Researcher: The target is a Spaetzle domain-containing protein, with this sequence: MGENACLLGVKSKLLPSGVDFSKIYVLDFRVDVCESKTQIVTPYWAFNSGGKRLAVVNTKNFEQAIHEETCEKSSTSRCQGDCGCEQKYKWHRLLTYDPDNDCKGIFMDWFLFPSCCVCRCNPTNT

The starting design is a 63-residue minibinder: SMQARRDAQTLYQFLMSLIEDPEPDLDLAERHLRGFERELPPDLYADLRRRIEAAVRRRRAQQ

The two are predicted to dock like this:
Amino acid sequence: MGENACLLGVKSKLLPSGVDFSKIYVLDFRVDVCESKTQIVTPYWAFNSGGKRLAVVNTKNFEQAIHEETCEKSSTSRCQGDCGCEQKYKWHRLLTYDPDNDCKGIFMDWFLFPSCCVCRCNPTNT
Amino acid sequence: SMQARRDAQTLYQFLMSLIEDPEPDLDLAERHLRGFERELPPDLYADLRRRIEAAVRRRRAQQ
């Protein structure tokens, strides 16, 4: 209990009051079957559904950040053989412009970005 | 629609970022506001227009 008081100096990293910190540190040791890396990106360019490269609007006070999750490996010890780690994508709605057609100004469009890594297996024939 | 409402929220945030800049380009903010008139609900459009007009007045008072 006294060690929780010592940790209060870094309170912003602690869970809400009333929670036993020893239980928080051991809540869940389960891991995903496929390994992935998560990161936040603010893309400068992206390709829309028609394959057109568009500039993504990002300014000092207006950033369009995206959480990406990208597969690290195509297989793991628990996802192999007739299974593999598959990269999934998600549509994002972003404010963009077309440098090749500035008459259009700024507009919204749809873009695909990596969203998660999923273990997928061949279907059974039985 | 839910997507139109989300788009309007994104556009409002973008236009507010232009207006709230310490040295705003108010002509640019007004041009974008007018270009988005059909994408913005009328109450949000009117609110942004009032904010741009107020920012213009503040700039004139400082000159």
């Amino acid at each position: 209990m006294g060690e929780n008081a010592c940790l209060l100096g870094v309170k912003s990293k602690l869970l809400p009051s009333g929670v036993d910190f020893s239980k928080i540190y051991v809540l869940d040791f389960r891991v995903d079957v496929c390994e992935s890396k998560t990161q936040i990106v603010t893309p400068y360019w992206a390709f829309n559904s028609g394959g057109k490269r568009l500039a993504v609007v990002n300014t000092k006070n207006f950033e369009q950040a995206i959480h990406e999750e990208t597969c690290e490996k195509s297989s793991t010890s628990r996802c192999q053989g007739d299974c593999g780690c598959e990269q999934k994508y998600k549509w994002h709605r972003l404010l963009t412009y077309d440098p090749d057609n500035d008459c259009k100004g700024i507009f919204m469009d749809w873009f695909l970005f990596p969203s998660c890594c999923v273990c997928r297996c061949n279907p059974t024939n039985t | 629609s839910m997507q139109a409402r989300r788009d309007a929220q994104t556009l409002y945030q973008f236009l507010m970022s232009l207006i709230e800049d310490p040295e705003p380009d108010l002509d640019l903010a007004e041009r974008h506001l007018r270009g988005f008139e059909r994408e913005l609900p009328p109450d949000l459009y009117a609110d942004l227009r009032r904010r741009i007009e107020a920012a213009v007045r503040r700039r004139r008072a400082q000159q």

Modeller: All structures and outcomes here are computed predictions, with none measured by experiment.

Researcher: The first trial is D7Q+F14A, in the binder's helix 1. D7 forms a salt bridge with target R93 and touches M108, while F14 sits against target V57, F62, L95 and I106. Does this strengthen or weaken the complex?

Modeller: It is predicted to weaken it greatly, leaving no reliable pose. Losing a charge pair and a large hydrophobic ring could each be costly. The starting sequence remains the working design.

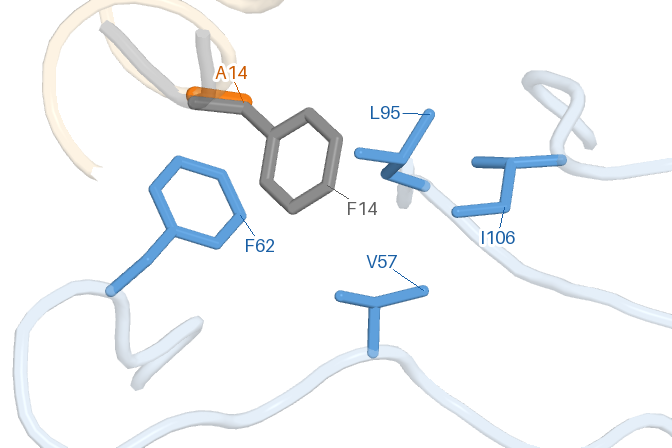
F14A overlaid on the earlier pose, with the old side chain gray, the new one orange, and target V57, F62, L95 and I106 blue. These views use one predicted model apiece and draw its polar contacts as dashes; the discussion ignores those that don't recur across predictions.

Researcher: F14K+D21H replaces the same ring and a loop aspartate that grazes target N61. Does it give stronger binding than the working design?

Modeller: No, predicted binding weakens sharply, and the binder's placement becomes uncertain. Lysine probably suits that hydrophobic patch poorly, since burying a charge is expensive.

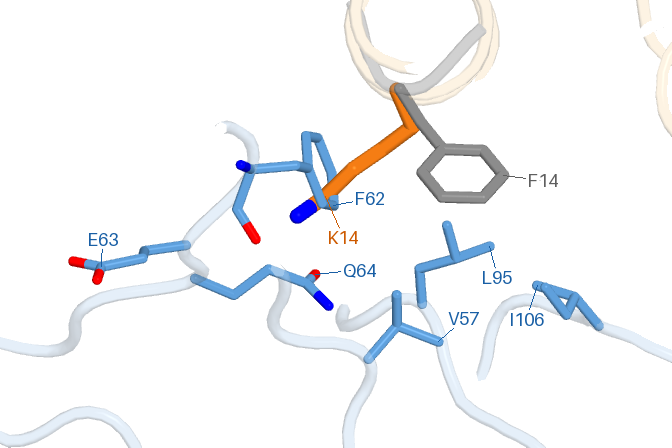
F14K overlaid on the earlier pose, near target V57, F62, L95 and I106.

Researcher: F14L+S17H changes F14 and S17, which rests against target N61. Is that a gain or a loss?

Modeller: Seemingly a large loss, with no dependable complex predicted. Leucine is hydrophobic but may not cover the patch as a flat ring does, and histidine could crowd target N61.

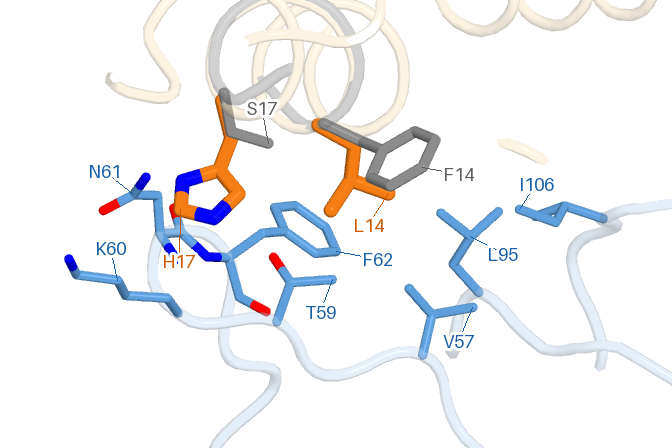
F14L+S17H overlaid on the earlier pose, near target V57, N61, F62, L95 and I106.

Researcher: Binder Q3 lies against target R93 and W110, and F36, in helix 2, against target I106. How do you rate Q3I+F36V?

Modeller: Most likely beneficial, by the prediction, and both mutations enter the working design. I3 contacts target W110, V36 still meets target I106, and binder D21 gains a hydrogen bond to target N61. Isoleucine may suit the tryptophan's nonpolar face better than glutamine, though neither mutation is isolated.

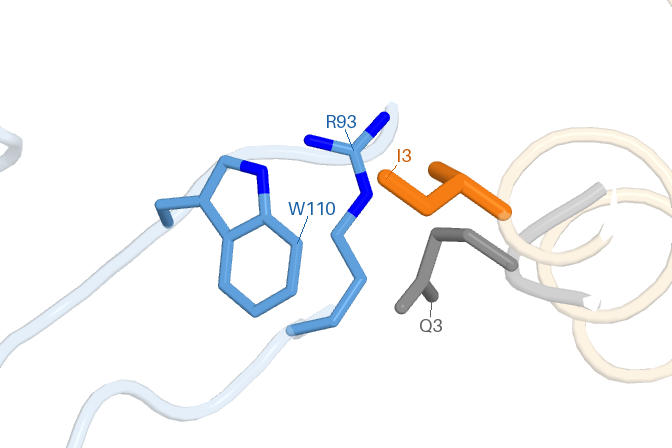
Q3I beside target R93 and W110.

Researcher: F14V+S17N+D21E+H32N alters the ring on the hydrophobic patch, both partners of target N61, and H32, which touches target I106. Is this a stronger binder?

Modeller: No, it is predicted to be far weaker, with no settled pose. Valine may be too short to span the patch, but any of the four mutations could contribute.

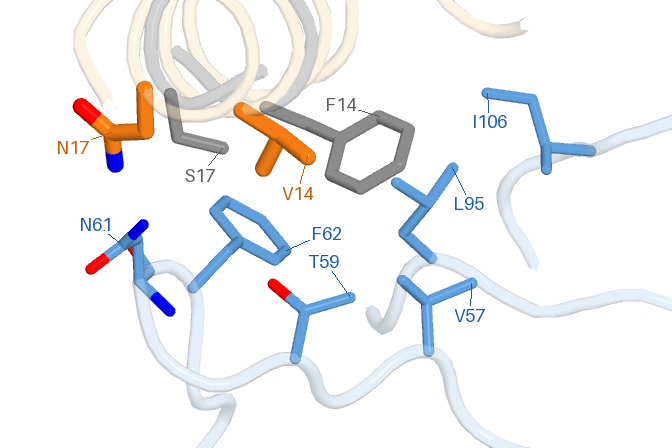
F14V+S17N overlaid on the earlier pose, near target V57, N61, F62, L95 and I106.

Researcher: Next is D7N+D21E+V36F+R49K. D7 pairs with target R93, D21 bonds to target N61, V36 touches target I106, and R49 in helix 3 has no lasting contact. Does the complex strengthen or weaken?

Modeller: It weakens greatly in the prediction, and its geometry is unclear. V36F only restores the starting residue, so I suspect the neutralized D7 or the lengthened D21.

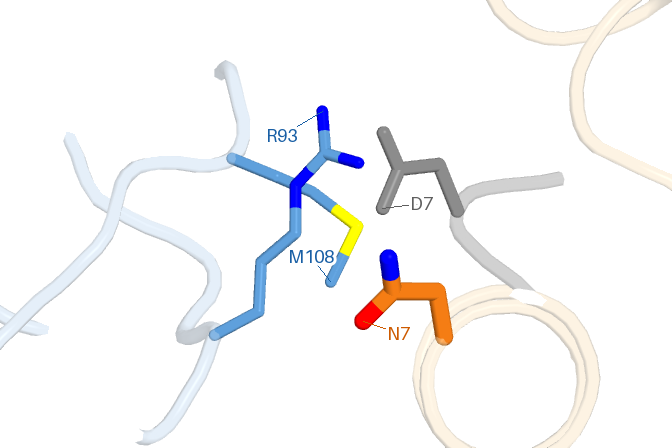
D7N beside target R93 and M108.

Researcher: Binder T10 touches target M108, while L11, F14 and H32 all meet target I106. Does T10V+L11Q+F14M+H32A bring stronger binding?

Modeller: No, modelled binding falls steeply, without a trustworthy pose. Removing two rings and making a leucine polar plausibly dismantles the packing around target I106.

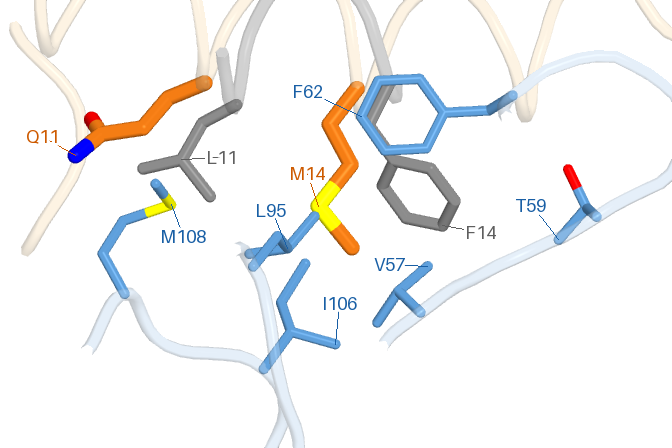
F14M+L11Q overlaid on the earlier pose, near target F62, L95, I106 and M108.

Researcher: L11Q+D21S keeps F14 but changes the leucine against target I106 and the aspartate bonded to target N61. Gain or loss?

Modeller: A large predicted loss, with no clear placement. Glutamine may be too polar for that surface, and serine too short to keep the hydrogen bond.

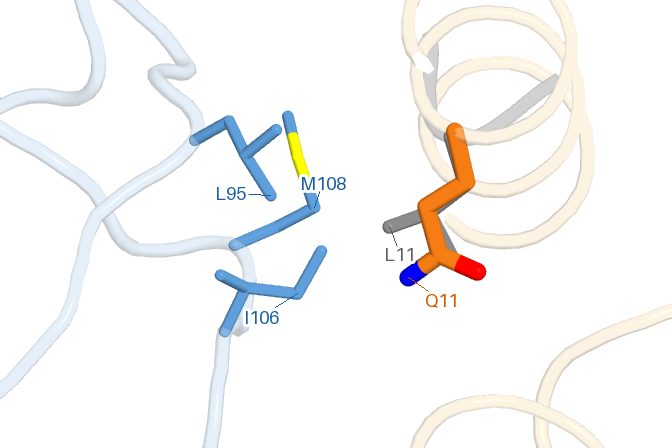
L11Q overlaid on the earlier pose, near target L95, I106 and M108.

Researcher: Q13, in the binder's helix 1, only brushes target F62, and R51 in helix 3 has no steady partner. Rate Q13I+R51Q.

Modeller: Beneficial, the prediction suggests, so both join the working design. I13 now packs against target F62, while Q51 still makes no lasting contact. Extending the hydrophobic face beside binder F14 is the likelier explanation, although R51Q may contribute.

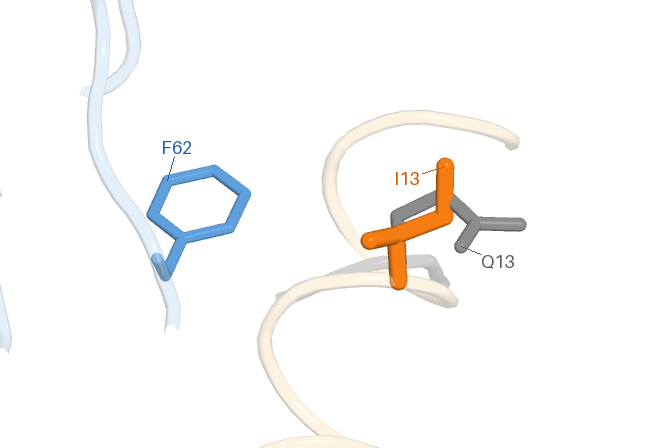
Q13I beside target F62.

Researcher: F14L+D21G changes the ring on the hydrophobic patch and D21, which now only skims target N61. Is the variant a stronger binder?

Modeller: No, it is expected to be much weaker, and no convincing pose emerges. Leucine has now lost alongside two different mutations, which points toward a need for the ring, though glycine could also loosen the loop.

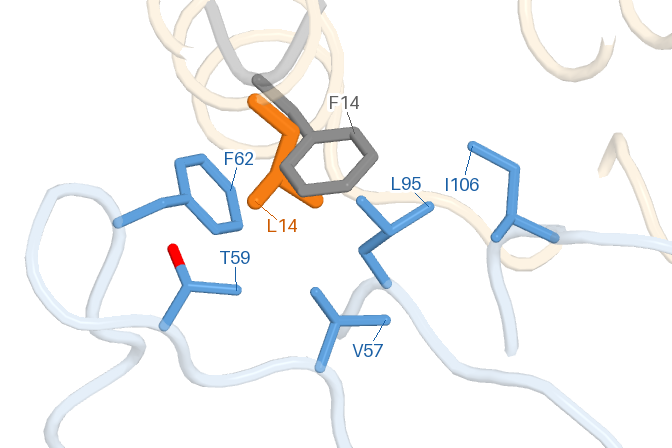
F14L overlaid on the earlier pose, near target V57, F62, L95 and I106.

Researcher: Binder I3 leans on target W110, and L11 on target I106. Does I3S+L11A strengthen or weaken the complex?

Modeller: The predicted complex is far weaker, with no reliable arrangement. Both replacements are small, so they probably give up nonpolar packing at two points along helix 1.

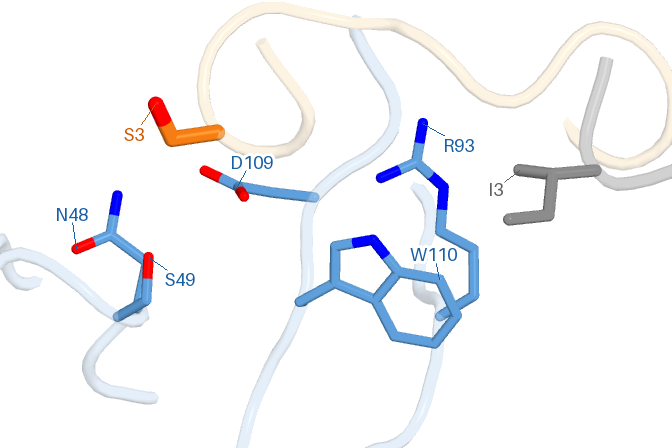
I3S overlaid on the earlier pose, near target R93, D109 and W110.

Researcher: D7E+V36I adds one carbon each to the partner of target R93 and M108 and to the valine on target I106. Does it bind more strongly than the working design?

Modeller: No, computed binding weakens greatly, and the pose is unresolved. Glutamate keeps the charge, so the salt bridge may depend on aspartate's shorter reach. I cannot exclude an effect of V36I.

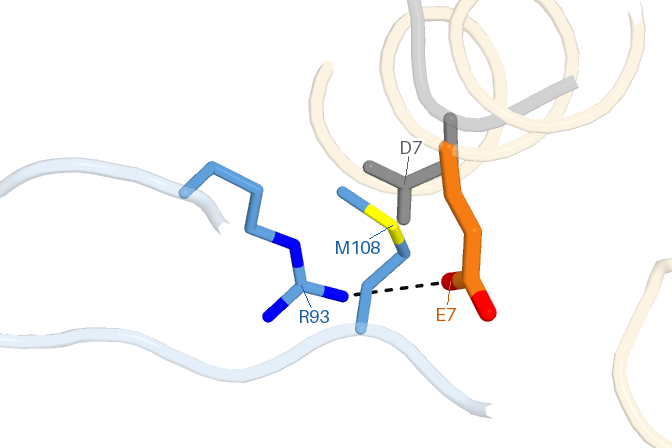
D7E beside target R93 and M108.

Researcher: E23N+V56I changes a loop residue and a helix 3 residue, neither in steady contact with the target. Is it a gain or a loss?

Modeller: Seemingly a gain in predicted binding, and the working design takes both. Neither new side chain engages the target, but binder L11 gains contact with target L95, and binder E39 with target F107. The contacts do not explain how these mutations cause that shift.

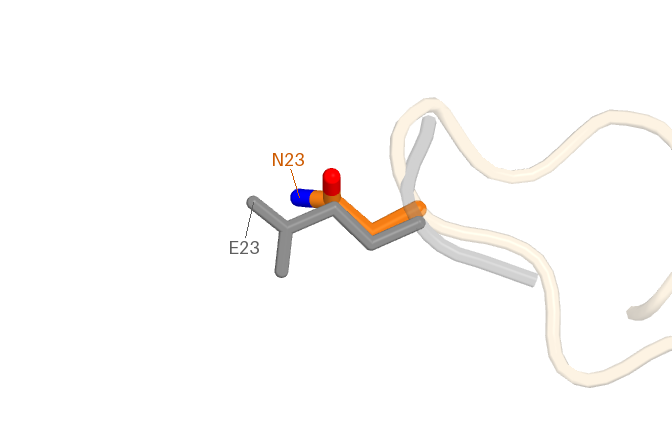
E23N, with no target residue close enough to be drawn.

Researcher: Binder R6, in helix 1, has no stable contact, and L11 rests on target L95. How do you rate R6W+L11M?

Modeller: Most likely very harmful, with no dependable pose predicted. Tryptophan's bulk may be hard to accommodate, or flexible methionine may pack less snugly than leucine. This trial cannot separate them.

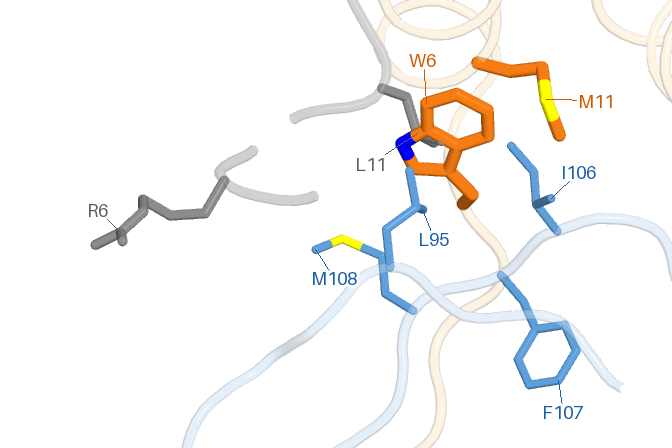
R6W+L11M with target L95, I106, F107 and M108.

Researcher: I3E+L11M replaces the isoleucine on target W110 and that same leucine. Is this a stronger binder?

Modeller: No, it is predicted to be weaker. E3 touches target R93 and W110 and forms a salt bridge with R93, but M11 only grazes target L95 and M108. The new charge pair apparently fails to make up for poorer hydrophobic packing.

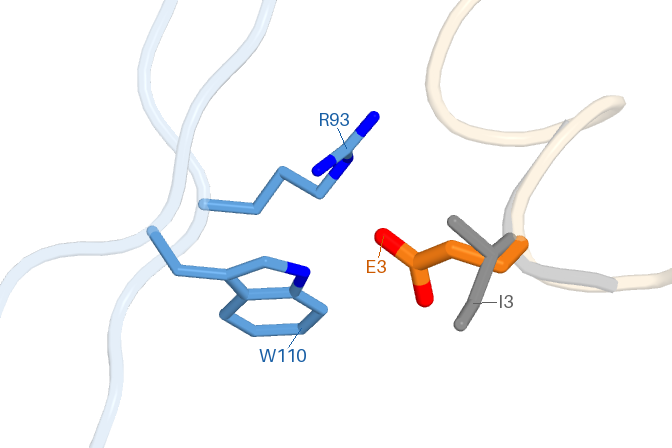
I3E beside target R93 and W110.

Researcher: Next is R6W+R38K+E39W+Y45W. E39, in helix 2, touches target F107, while the other three have no steady contact. Does this strengthen or weaken the complex?

Modeller: It is predicted to strengthen it, and all four enter the working design. W39 lies against target F107 and hydrogen-bonds to the backbone of target I106. W6 rests on target R93, K38 brushes target C103 and K104, and W45 in helix 3 makes no lasting contact.

Tryptophan offers a broad ring for packing against arginine or phenylalanine, plus a hydrogen-bond donor, so W6 and W39 are plausible contributors, though neither is isolated. W6 is tolerated here, which casts more suspicion on L11M in their earlier pairing.

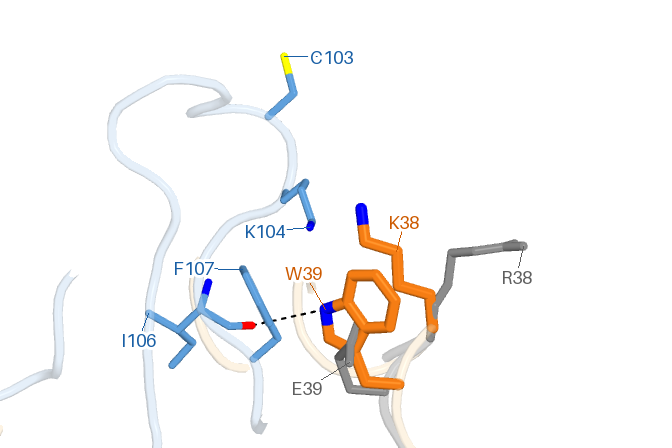
E39W+R38K with target C103, K104, I106 and F107.

Researcher: Binder I3 now meets target R93 and W110, D7 keeps its salt bridge, F14 covers the hydrophobic patch, and K38 skims target C103 and K104. Does I3V+D7E+F14Q+K38S give stronger binding?

Modeller: No, predicted binding drops sharply, leaving the placement uncertain. A polar amide on the patch and a longer acid beside target R93 are the likeliest causes, consistent with earlier losses at both positions.

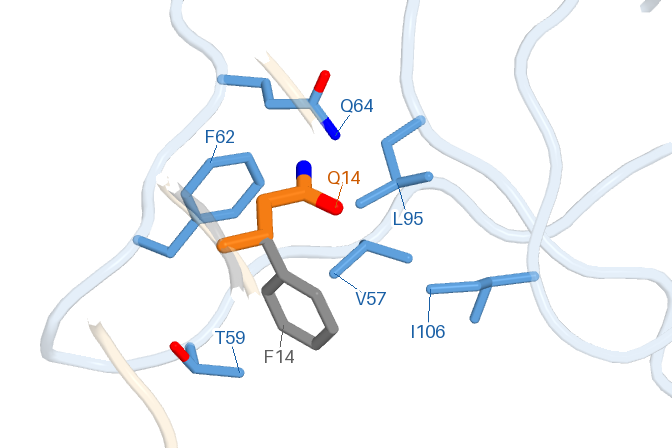
F14Q overlaid on the earlier pose, near target V57, F62, L95 and I106.

Researcher: T10I+F14M changes the threonine against target F62 and M108, along with the ring one helical turn away. Gain or loss?

Modeller: Seemingly a large loss, with no credible pose predicted. Both replacements are hydrophobic, so shape probably matters too: methionine lacks the flat ring, and isoleucine may crowd the threonine's site.

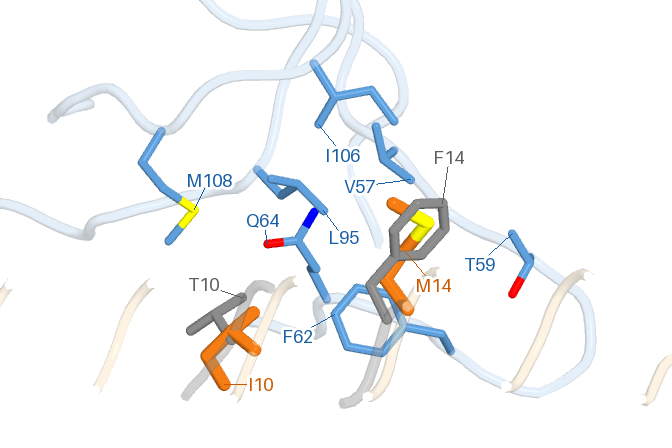
T10I+F14M with target V57, F62, L95, I106 and M108.

Researcher: Which design is best overall?

Modeller: The working design, carrying Q3I+R6W+Q13I+E23N+F36V+R38K+E39W+Y45W+R51Q+V56I. It is predicted to bind far better than the start, with a confidently modelled interface.

Its sequence is: SMIARWDAQTLYIFLMSLIEDPNPDLDLAERHLRGVEKWLPPDLWADLRRQIEAAIRRRRAQQ

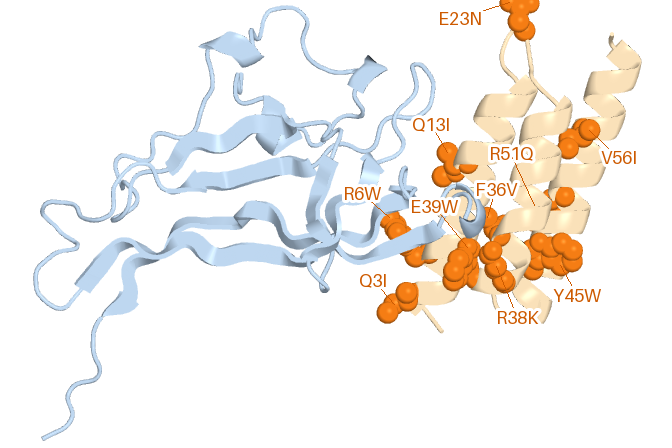
The whole final complex, with the target pale blue, the binder pale orange, and side chains that differ from the start as orange spheres.

Researcher: What does this target want from a binder?

Modeller: The predictions favor a helix with phenylalanine at 14 against target V57, F62, L95 and I106, and aspartate at 7 paired with target R93. Around these, they favor branched hydrophobic side chains: L11 near target I106, I13 on target F62, and I3 on target W110 and R93. Binder W6 also covers target R93, while the small T10 fits against target F62 and M108.

In helix 2, the favored design sets H32 and V36 against target I106, with W39 bonding to that residue's backbone and lying on target F107. At the polar edge, binder S17 and D21 meet target N61.

The predictions argue against smaller, flexible, polar or charged replacements for F14, against neutralizing or lengthening D7, and against glutamine, alanine or methionine at 11. Every trial combines mutations, so these preferences are inferred from recurring patterns, with the most support for keeping F14.